The target is a 2Fe-2S ferredoxin from Alphaproteobacteria: MAHKTPSIHFELTDGSLRTVPAKAGVSLMRHALDNGIPGIPADCGGDCACATCHVHVDPGWFSQLPETTQQESDLLDIVDDLCDVSRLSCQIVVTEDMDGLTVKIPEFYV

The starting design is an antibody Fv: VH: DVQLQESGPGLVKPSQSLSLTCSVTGYSGTGAYIDSWIRQFPGNKLEWMGYITGLGKTKFNPSLKSRFSITRDTSKNQFFLKLNSVTTEDTATYYCTRVDFDINSTAFWGQGTSVTVSS VL: DIQLTQTTSSLSASLGDRVTISCRASQDVGLYFNWYQQKPDGTVKLLIYYISFLHSGVPSRFTASGSGRDYSLAISNLEQEDIATYFCQQYKDTPETFGGGTKLEIK

Predicted complex (target, then binder):
């Protein structure tokens, strides 16, 4: 019997919400790119401040995610609009316990 | 197909500097990546030496920090290792790696290059 | 520094067997835990990322699990190509660290 597919929610800069199917083992950034979520650039070129994969995690979800790695912390150092719930979506691999994970696409000011 | 290839001298004399190049080919990723140097000593022990991010920020193993640096040339898709004042204890196989977050945190490894430090 | 211990350095098994390789971390590393295969010629490939996800192209006879500080890699139906040394890795904190390796031989 099919059951409900786990899902991820992206709040866009205009306040609208986009819901996409969750795929375990796939990064949050890849979810956004594969589903056409605006505000996550398709081409970083490897050194365009991966600030462009920056998201604000819903506070309830932020405490449930694994702590950041040192790699992620180093990448976040230069992010504009950094806040207490900032993560890099490329650094979050979606797991089966993340049904309902909600993030906001921050406005990029650079 | 993404390939990493280490190049440089296989023999270095004590007290000299070791310089290695990692060349990345076939990479077409669009996301962030982390480039690292890892070495494997005789007896199979692996040691993470450090990384450089796509933004040029570096982190080094504290055991090497004063002797070790990583630089890069993004236009050539290359990054470099420099290890100063080598001793025989630096004899190892040196690997370069790239972790690409756009491809589900895929880790690509070079084939390794053997470096012997001896007079 | 976070230490990873693979207490078994060498393992001998027969074709078709199932083996389990263990790795214990000195502290919790969250989900930031990988397994690598190093073939006798020195080539290294990612097998498992994020504790339990198979990297693309890895046969389903490889499985992995872990919780807290205890992690394991299991290989079912051993084949000749599985002759390799297996390393665990954590990348939660720097310095990133590896286990000492478990060499698998087929007798």
């Amino acid at each position: 019997m099919a059951h409900k597919t786990p899902s991820i929610h992206f709040e866009l800069t205009d306040g609208s919400l986009r819901t996409v199917p969750a795929k375990a083992g796939v990064s949050l950034m890849r979810h956004a790119l594969d589903n056409g979520i605006p505000g996550i650039p398709a081409d970083c070129g490897g050194d365009c401040a991966c600030a462009t994969c920056h998201v604000h995690v819903d506070p309830g979800w932020f405490s449930q995610l694994p702590e950041t790695t040192q790699q992620e912390s180093d990448l976040l150092d230069i992010v504009d609009d950094l806040c207490d719930v900032s993560r890099l979506s490329c650094q979050i691999v979606v797991t089966e316990d993340m049904d309902g994970l909600t993030v906001k696409i921050p406005e990029f000011y650079v | 197909d993404v390939q990493l290839q280490e190049s440089g001298p296989g023999l270095v004399k004590p007290s000299q500097s070791l310089s290695l190049t990692c060349s990345v080919t076939g990479y077409s990723g669009t996301g962030a990546y982390i480039d690292s140097w890892i070495r494997q000593f005789p007896g199979n022990k692996l040691e993470w030496m450090g990384y450089i991010t796509g933004l040029g920020k570096t982190k080094f193993n504290p055991s090497l920090k004063s002797r070790f640096s990583i630089t890069r040339d993004t236009s050539k898709n290359q990054f470099f290792l420099k290890l100063n004042s080598v001793t025989t204890e630096d004899t190892a196989t040196y690997y370069c790696t790239r972790v690409d977050f756009d491809i589900n945190s895929t880790a690509f490894w070079g084939q390794g290059t053997s470096v012997t430090v001896s007079s | 520094d976070i230490q990873l211990t693979q207490t078994t350095s060498s393992l001998s098994a027969s074709l078709g067997d199932r083996v389990t390789i263990s790795c214990r971390a000195s502290q919790d590393v969250g989900l930031y835990f990988n397994w690598y295969q190093q073939k006798p010629d020195g080539t290294v490939k990612l097998l498992i990322y994020y504790i339990s996800f198979l990297h693309s192209g890895v046969p389903s006879r490889f499985t992995a699990s872990g919780s807290g500080r205890d992690y394991s890699l299991a290989i079912s139906n051993l084949e000749q190509e599985d002759i390799a040394t297996y390393f665990c890795q954590q990348y939660k904190d720097t310095p990133e660290t590896f286990g000492g390796g478990t060499k698998l031989e087929i007798k």

All structures here are modeled, and every verdict on binding is a prediction scored from a modeled interface, not a measurement. Numbering runs sequentially along each chain, not by an antibody scheme. Binder residues are marked VH or VL, and unmarked residues belong to the target.

The site centers on a helical stretch from Q70 to I78. In CDR-H2, VH K57 and VH K59 form salt bridges with D74, the former also with D77, while VH Y51 hydrogen-bonds to D74 and the Q71 backbone. CDR-H3 reaches M29, R30, C90 and Q91. The VL domain covers the loops around G25, E67 and T95, largely with aromatic side chains.

## Mutant 1: VH F101Y+D102N

With VH F101Y+D102N, predicted affinity decreases sharply. In the starting CDR-H3, VH F101 rests against C90 and Q91, while VH D102 touches M29 and holds R30 through a salt bridge and a backbone hydrogen bond. The mutant cannot be placed reliably, so its contacts are unknown. The lost charge or the added hydroxyl could each be responsible. The start remains the working design.

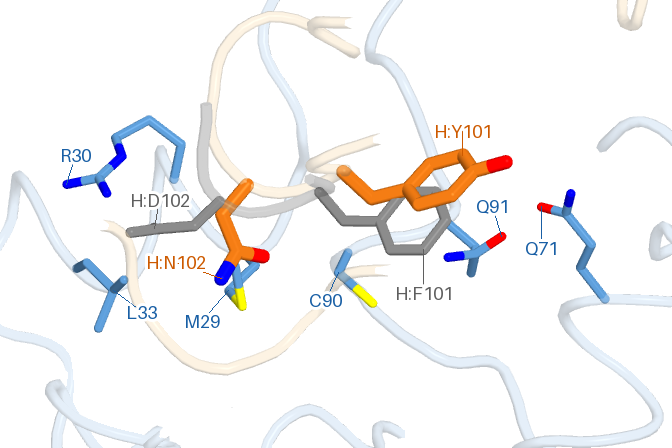
VH F101Y+D102N is overlaid on the earlier pose near M29, R30, C90 and Q91, with old side chains gray, new ones orange and target residues blue. The close-ups each come from a single predicted structure, whose polar contacts are dashed; the description keeps to bonds found in a majority of the models.

## Mutant 2: VL E96S

VL E96S ranks worse and is dropped. The CDR-L3 glutamate hydrogen-bonds to Q71, and serine may be too short to do so. That reading is tentative, because the mutant has no dependable modeled pose.

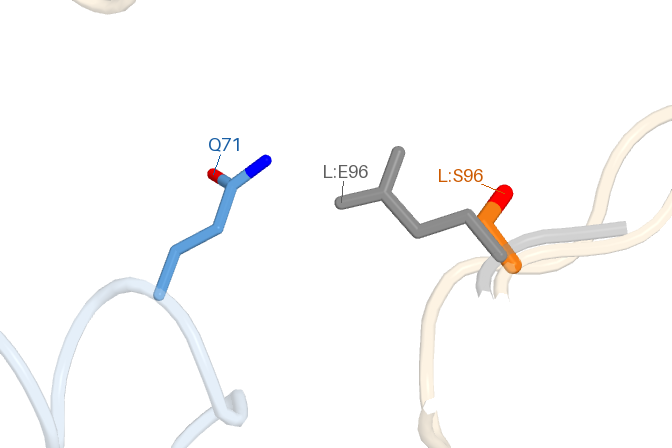
VL E96S is overlaid on the earlier pose beside Q71.

## Mutant 3: VH T53V

Predicted affinity increases greatly with VH T53V. This CDR-H2 threonine touches L75, whereas valine lies against both D74 and L75. Exchanging a hydroxyl for a methyl keeps the branched shape and probably suits the nonpolar leucine better. Elsewhere, VH Y33 gains a hydrogen bond to the G46 backbone, VH A32 leaves C50, and VH D102 loses its backbone bond to R30. The change enters the working design.

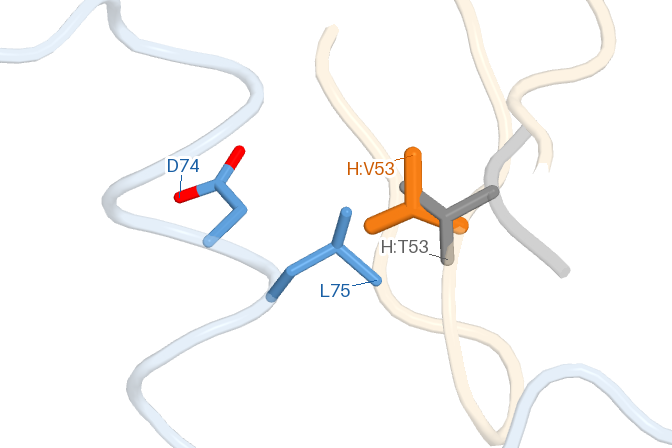
VH T53V is shown with D74 and L75.

## Mutant 4: VH F101I+D102Y

VH F101I+D102Y is inferior by the score and is not kept. Isoleucine retains the phenylalanine's contacts with L75 and C90 but not Q91. Tyrosine keeps M29, reaches C53 and C90, and hydrogen-bonds to T52, but gives up the R30 salt bridge. VH Y33 also loses its hold on G46. The new contacts apparently fail to repay these losses, though the pair alone cannot show which change costs more.

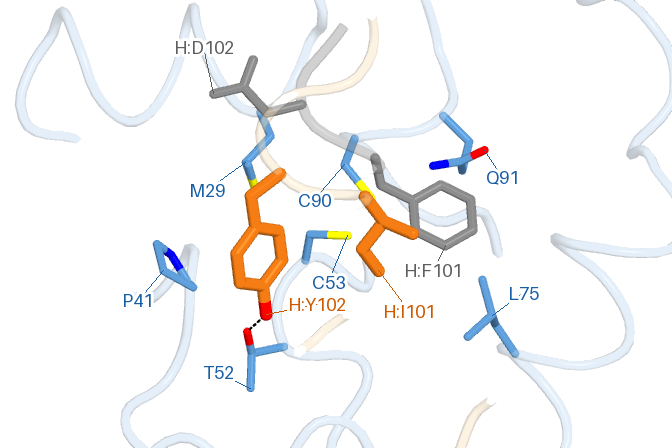
VH F101I+D102Y is shown among M29, T52, C53, L75, C90 and Q91.

## Mutant 5: VH G29I+K59R

VH G29I+K59R is predicted to be advantageous, and both changes carry forward. In CDR-H2, arginine preserves lysine's Q70 contact and D74 salt bridge, though it no longer packs against D74. VH position 29, in CDR-H1, makes no lasting target contact with either residue. The contacts do not explain the gain; replacing a flexible glycine might steady the loop.

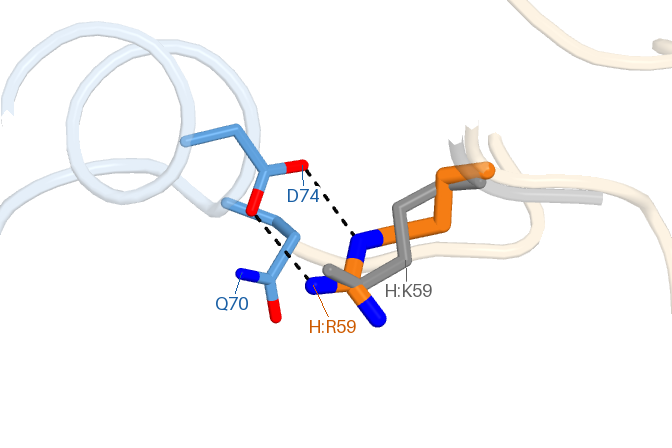
VH K59R is shown with Q70 and D74.

## Mutant 6: VH N104R + VL F53I

The combination VH N104R + VL F53I ranks far worse, so the working design stands. The CDR-L2 ring of VL F53 spans A24, G25 and T95, while isoleucine reaches only G25. In CDR-H3, VH N104 grazes G25, V26 and S27, and arginine finds no stable partner. VH K57 also stops packing against D77. Lost aromatic coverage and a poorly accommodated arginine are both plausible causes.

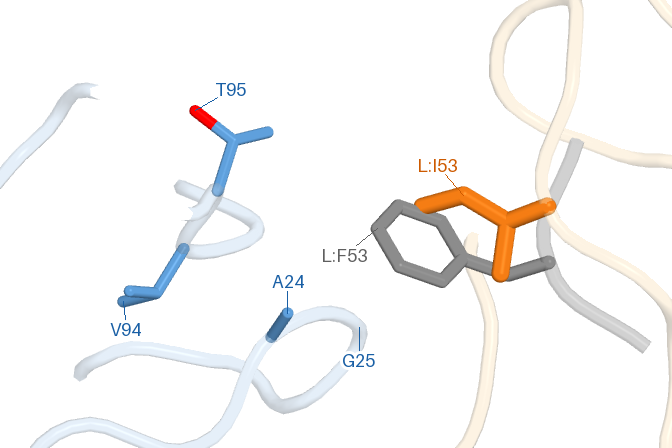
VL F53I is shown with A24, G25, V94 and T95.

## Mutant 7: VH V99P

VH V99P is superior by the score and joins the working design. Neither residue makes sustained contact with the target, but the pose shifts. The backbones of VH F101 and VH D102 now hydrogen-bond to S27, and VH D102 packs against R30. In exchange, VH Y51 loses a bond to the Q70 backbone, and packing is lost between VH L55 and I78 and between VH K57 and D77. Proline restricts the backbone and may hold CDR-H3 in a more suitable shape.

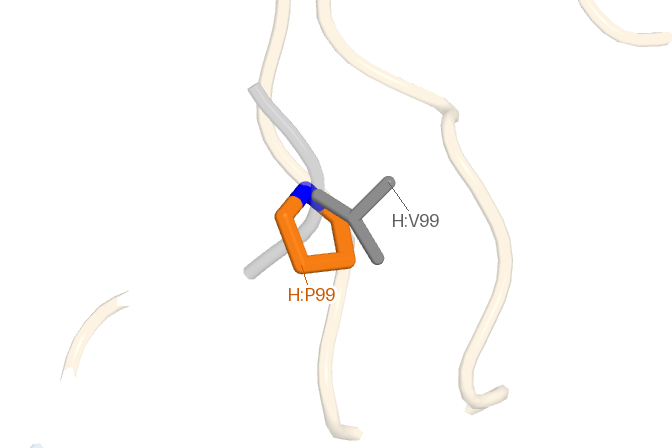
VH V99P is shown with no target residue near enough to draw.

## Mutant 8: VH Y33H

VH Y33H ranks about level with the working design and is not adopted. The CDR-H1 tyrosine rests on A49, which the smaller histidine only brushes. That contact seems to contribute little.

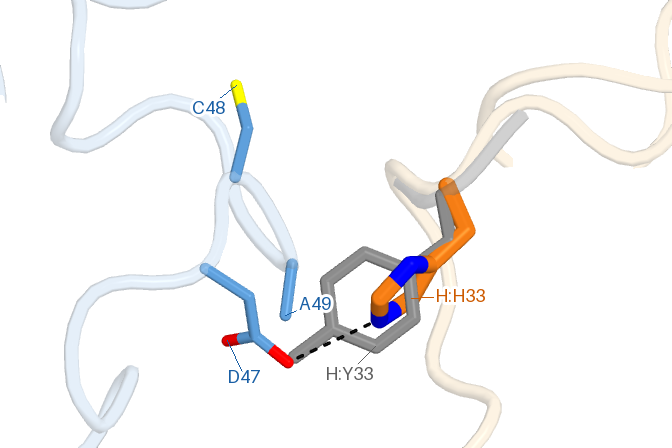
VH Y33H is shown with D47, C48 and A49.

## Mutant 9: VH I34M + VL F53Y

Predicted affinity hardly moves with VH I34M + VL F53Y, and neither change is kept. Methionine in CDR-H1 retains Q71 but loses L75, while tyrosine covers A24, G25 and T95 just as phenylalanine does. VH Y33 also leaves A49, and VL Y91 leaves T69. The result is consistent with either ring serving at VL position 53.

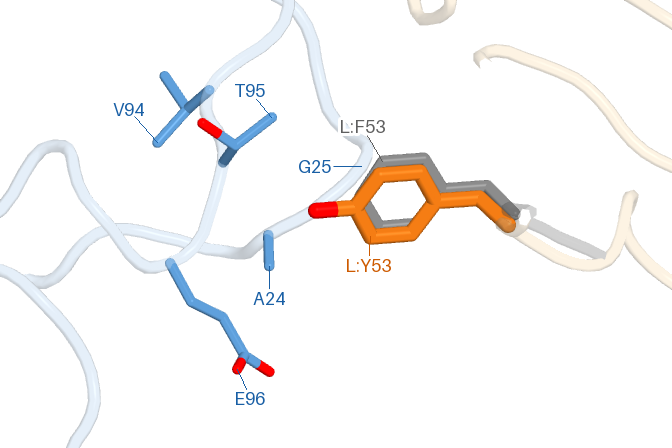
VL F53Y is shown with A24, G25, V94, T95 and E96.

## Mutant 10: VH R59Y

VH R59Y is predicted to be tolerated, without gain, so arginine stays. Tyrosine trades the Q70 contact and D74 salt bridge for packing against D74. VH V53 and VH K57 stop packing there, and VH Y51 loses its bond to the Q71 backbone. A charge at VH position 59 appears dispensable, perhaps because VH K57 supplies another nearby.

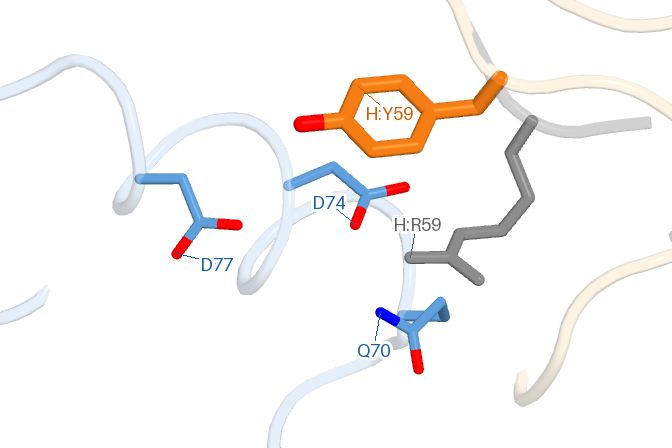
VH R59Y is shown with Q70, D74 and D77.

## Mutant 11: VH R59K

The reversion VH R59K ranks about the same and is not taken up. Lysine touches Q70 and pairs with D74 as arginine does. This points toward VH G29I as the source of the gain in mutant 5, although the pose has since shifted.

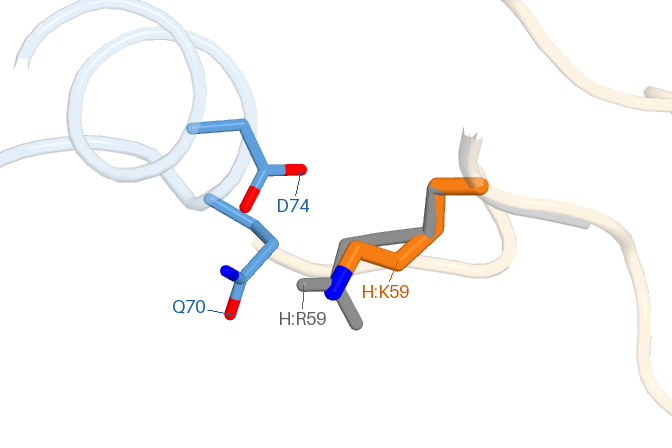
VH R59K is shown with Q70 and D74.

## Mutant 12: VL Y91L

By the score, VL Y91L is equivalent to the working design, which stays as it is. The CDR-L3 tyrosine lies against T69, while leucine scarcely reaches it. VH N104 and VL Y50 lose hydrogen bonds to the target's Q91 backbone, and VH K57 regains packing against D77. These effects may be small or may offset one another.

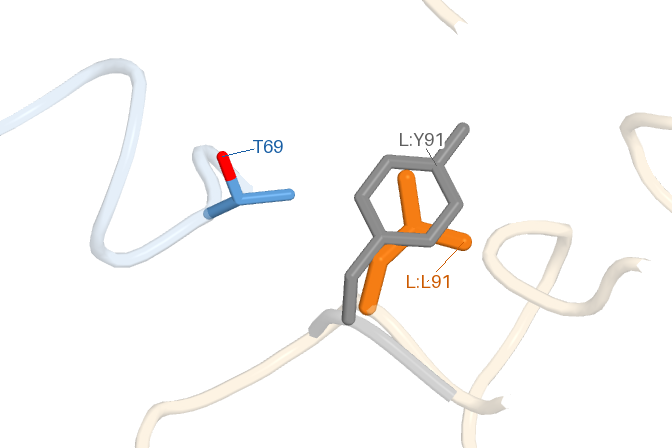
VL Y91L is shown with T69.

## Mutant 13: VH Y33H+R59K

Together, VH Y33H+R59K leave predicted affinity essentially unchanged and are set aside. Histidine loses the A49 contact and finds no regular replacement, while lysine maintains the interactions with Q70 and D74. The pair behaves as each change does alone.

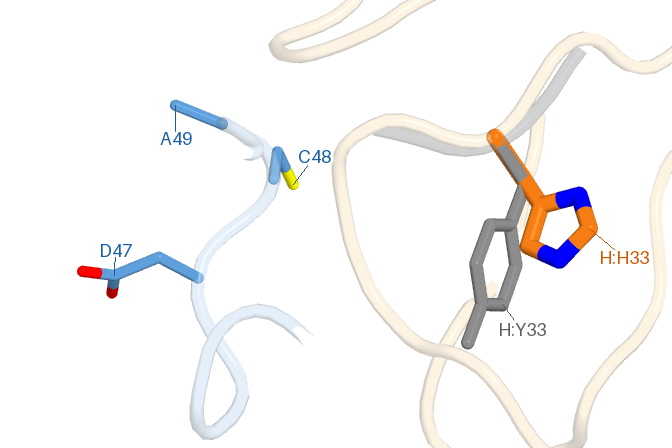
VH Y33H is shown beside D47, C48 and A49.

## Mutant 14: VH G54E

VH G54E is predicted to be neutral and is not retained. The CDR-H2 glycine only skims L75 and I78. Glutamate packs against A49, C50 and I78, while VH V53 loses D74. The cost of partly burying a charge may cancel the added contact.

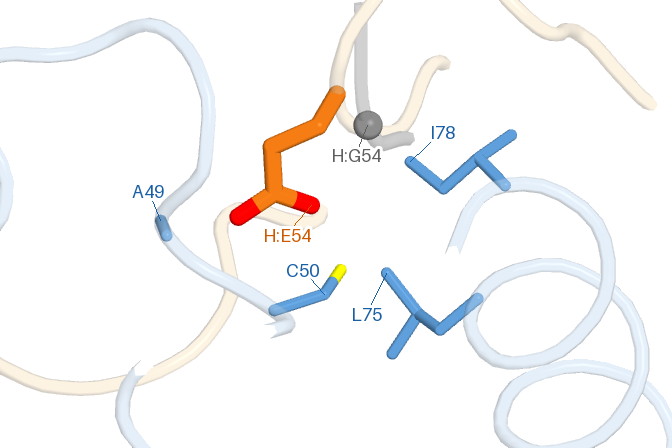
VH G54E is shown with A49, C50, L75 and I78.

## Mutant 15: VH F101I

On its own, VH F101I ranks roughly even, and phenylalanine stays. Isoleucine keeps the backbone bond to S27 and the C90 contact, adding M29 and G46. VH Y33 exchanges its A49 contact for a hydrogen bond to Q91. This makes VH D102Y the likelier cause of the decline in mutant 4, though that design had a different background.

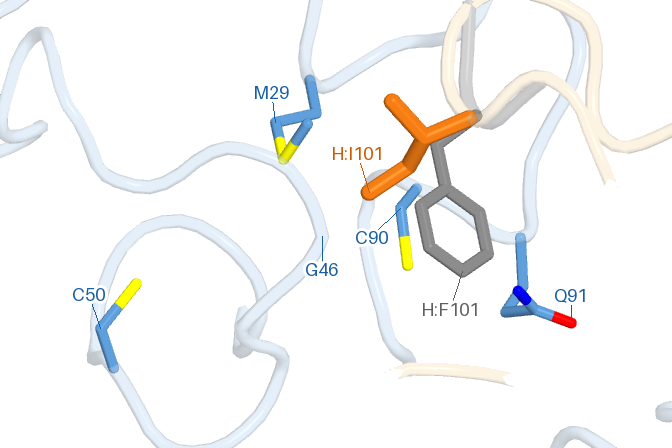
VH F101I is shown with M29, G46, C50, C90 and Q91.

## Mutant 16: VH L55I

Predicted affinity holds steady with VH L55I, which is not carried forward. This CDR-H2 leucine only grazes I78, and isoleucine makes similarly faint contact with D47, C48 and I78. VH Y33 loses A49. Neither isomer seems to matter much at this edge of the site.

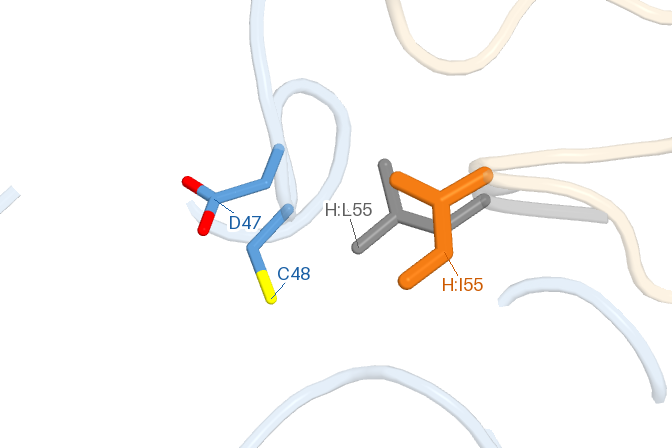
VH L55I is shown with D47 and C48.

## Mutant 17: VH F101L

VH F101L is predicted to be tolerated but no better, leaving the working design in place. Leucine preserves the backbone bond to S27 and the C90 contact, although VH Y33 leaves A49 and VL Y50 loses its bond to the Q91 backbone. Nonpolar bulk appears sufficient here, without a ring.

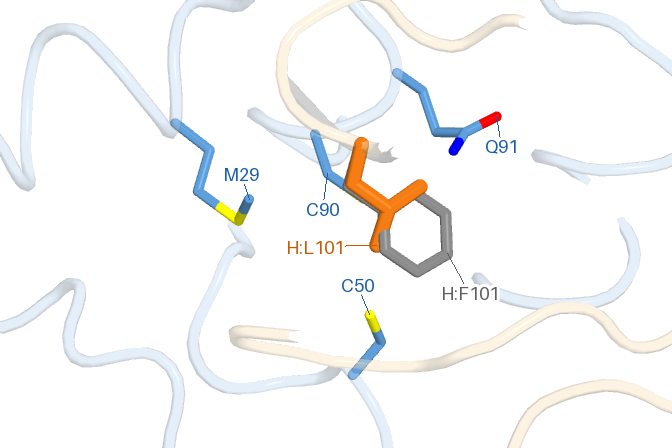
VH F101L is shown with M29, C50, C90 and Q91.

## The resulting design

The best design overall carries VH G29I+T53V+K59R+V99P with VL unchanged: VH: DVQLQESGPGLVKPSQSLSLTCSVTGYSITGAYIDSWIRQFPGNKLEWMGYIVGLGKTRFNPSLKSRFSITRDTSKNQFFLKLNSVTTEDTATYYCTRPDFDINSTAFWGQGTSVTVSS VL: DIQLTQTTSSLSASLGDRVTISCRASQDVGLYFNWYQQKPDGTVKLLIYYISFLHSGVPSRFTASGSGRDYSLAISNLEQEDIATYFCQQYKDTPETFGGGTKLEIK

It ranks far better than the start, and its interface is modeled with confidence.

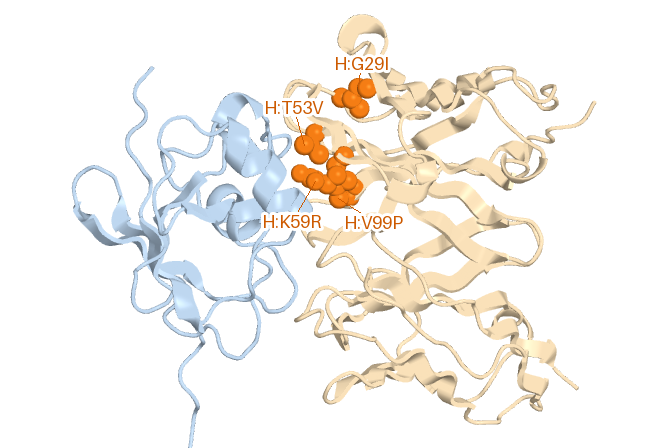
The whole complex is shown with the target pale blue, the binder pale orange and the side chains that differ from the start as orange spheres.

## What this target wants

Along the helix at D74 and L75, the predictions favor nonpolar valine over threonine at VH position 53. It sits beside the hydrogen bonds of VH Y51 and the salt bridges of VH K57, neither residue having been varied. VH position 59 accepts arginine, lysine or tyrosine.

In CDR-H3, they favor proline at VH position 99, a hydrophobic residue at VH position 101 against C90, and probably aspartate at VH position 102 opposite R30. Residues without target contact deserve attention, as VH P99 and possibly VH I29 show. An aromatic ring seems to suit VL position 53 over A24, G25 and T95.

The predictions argue against VL E96S and, on evidence from paired changes only, against removing the charge of VH D102 or combining VH N104R with VL F53I. The substitutions tried at VH positions 33, 54 and 55 and VL position 91 make little difference, and extra contacts alone do not ensure higher predicted affinity.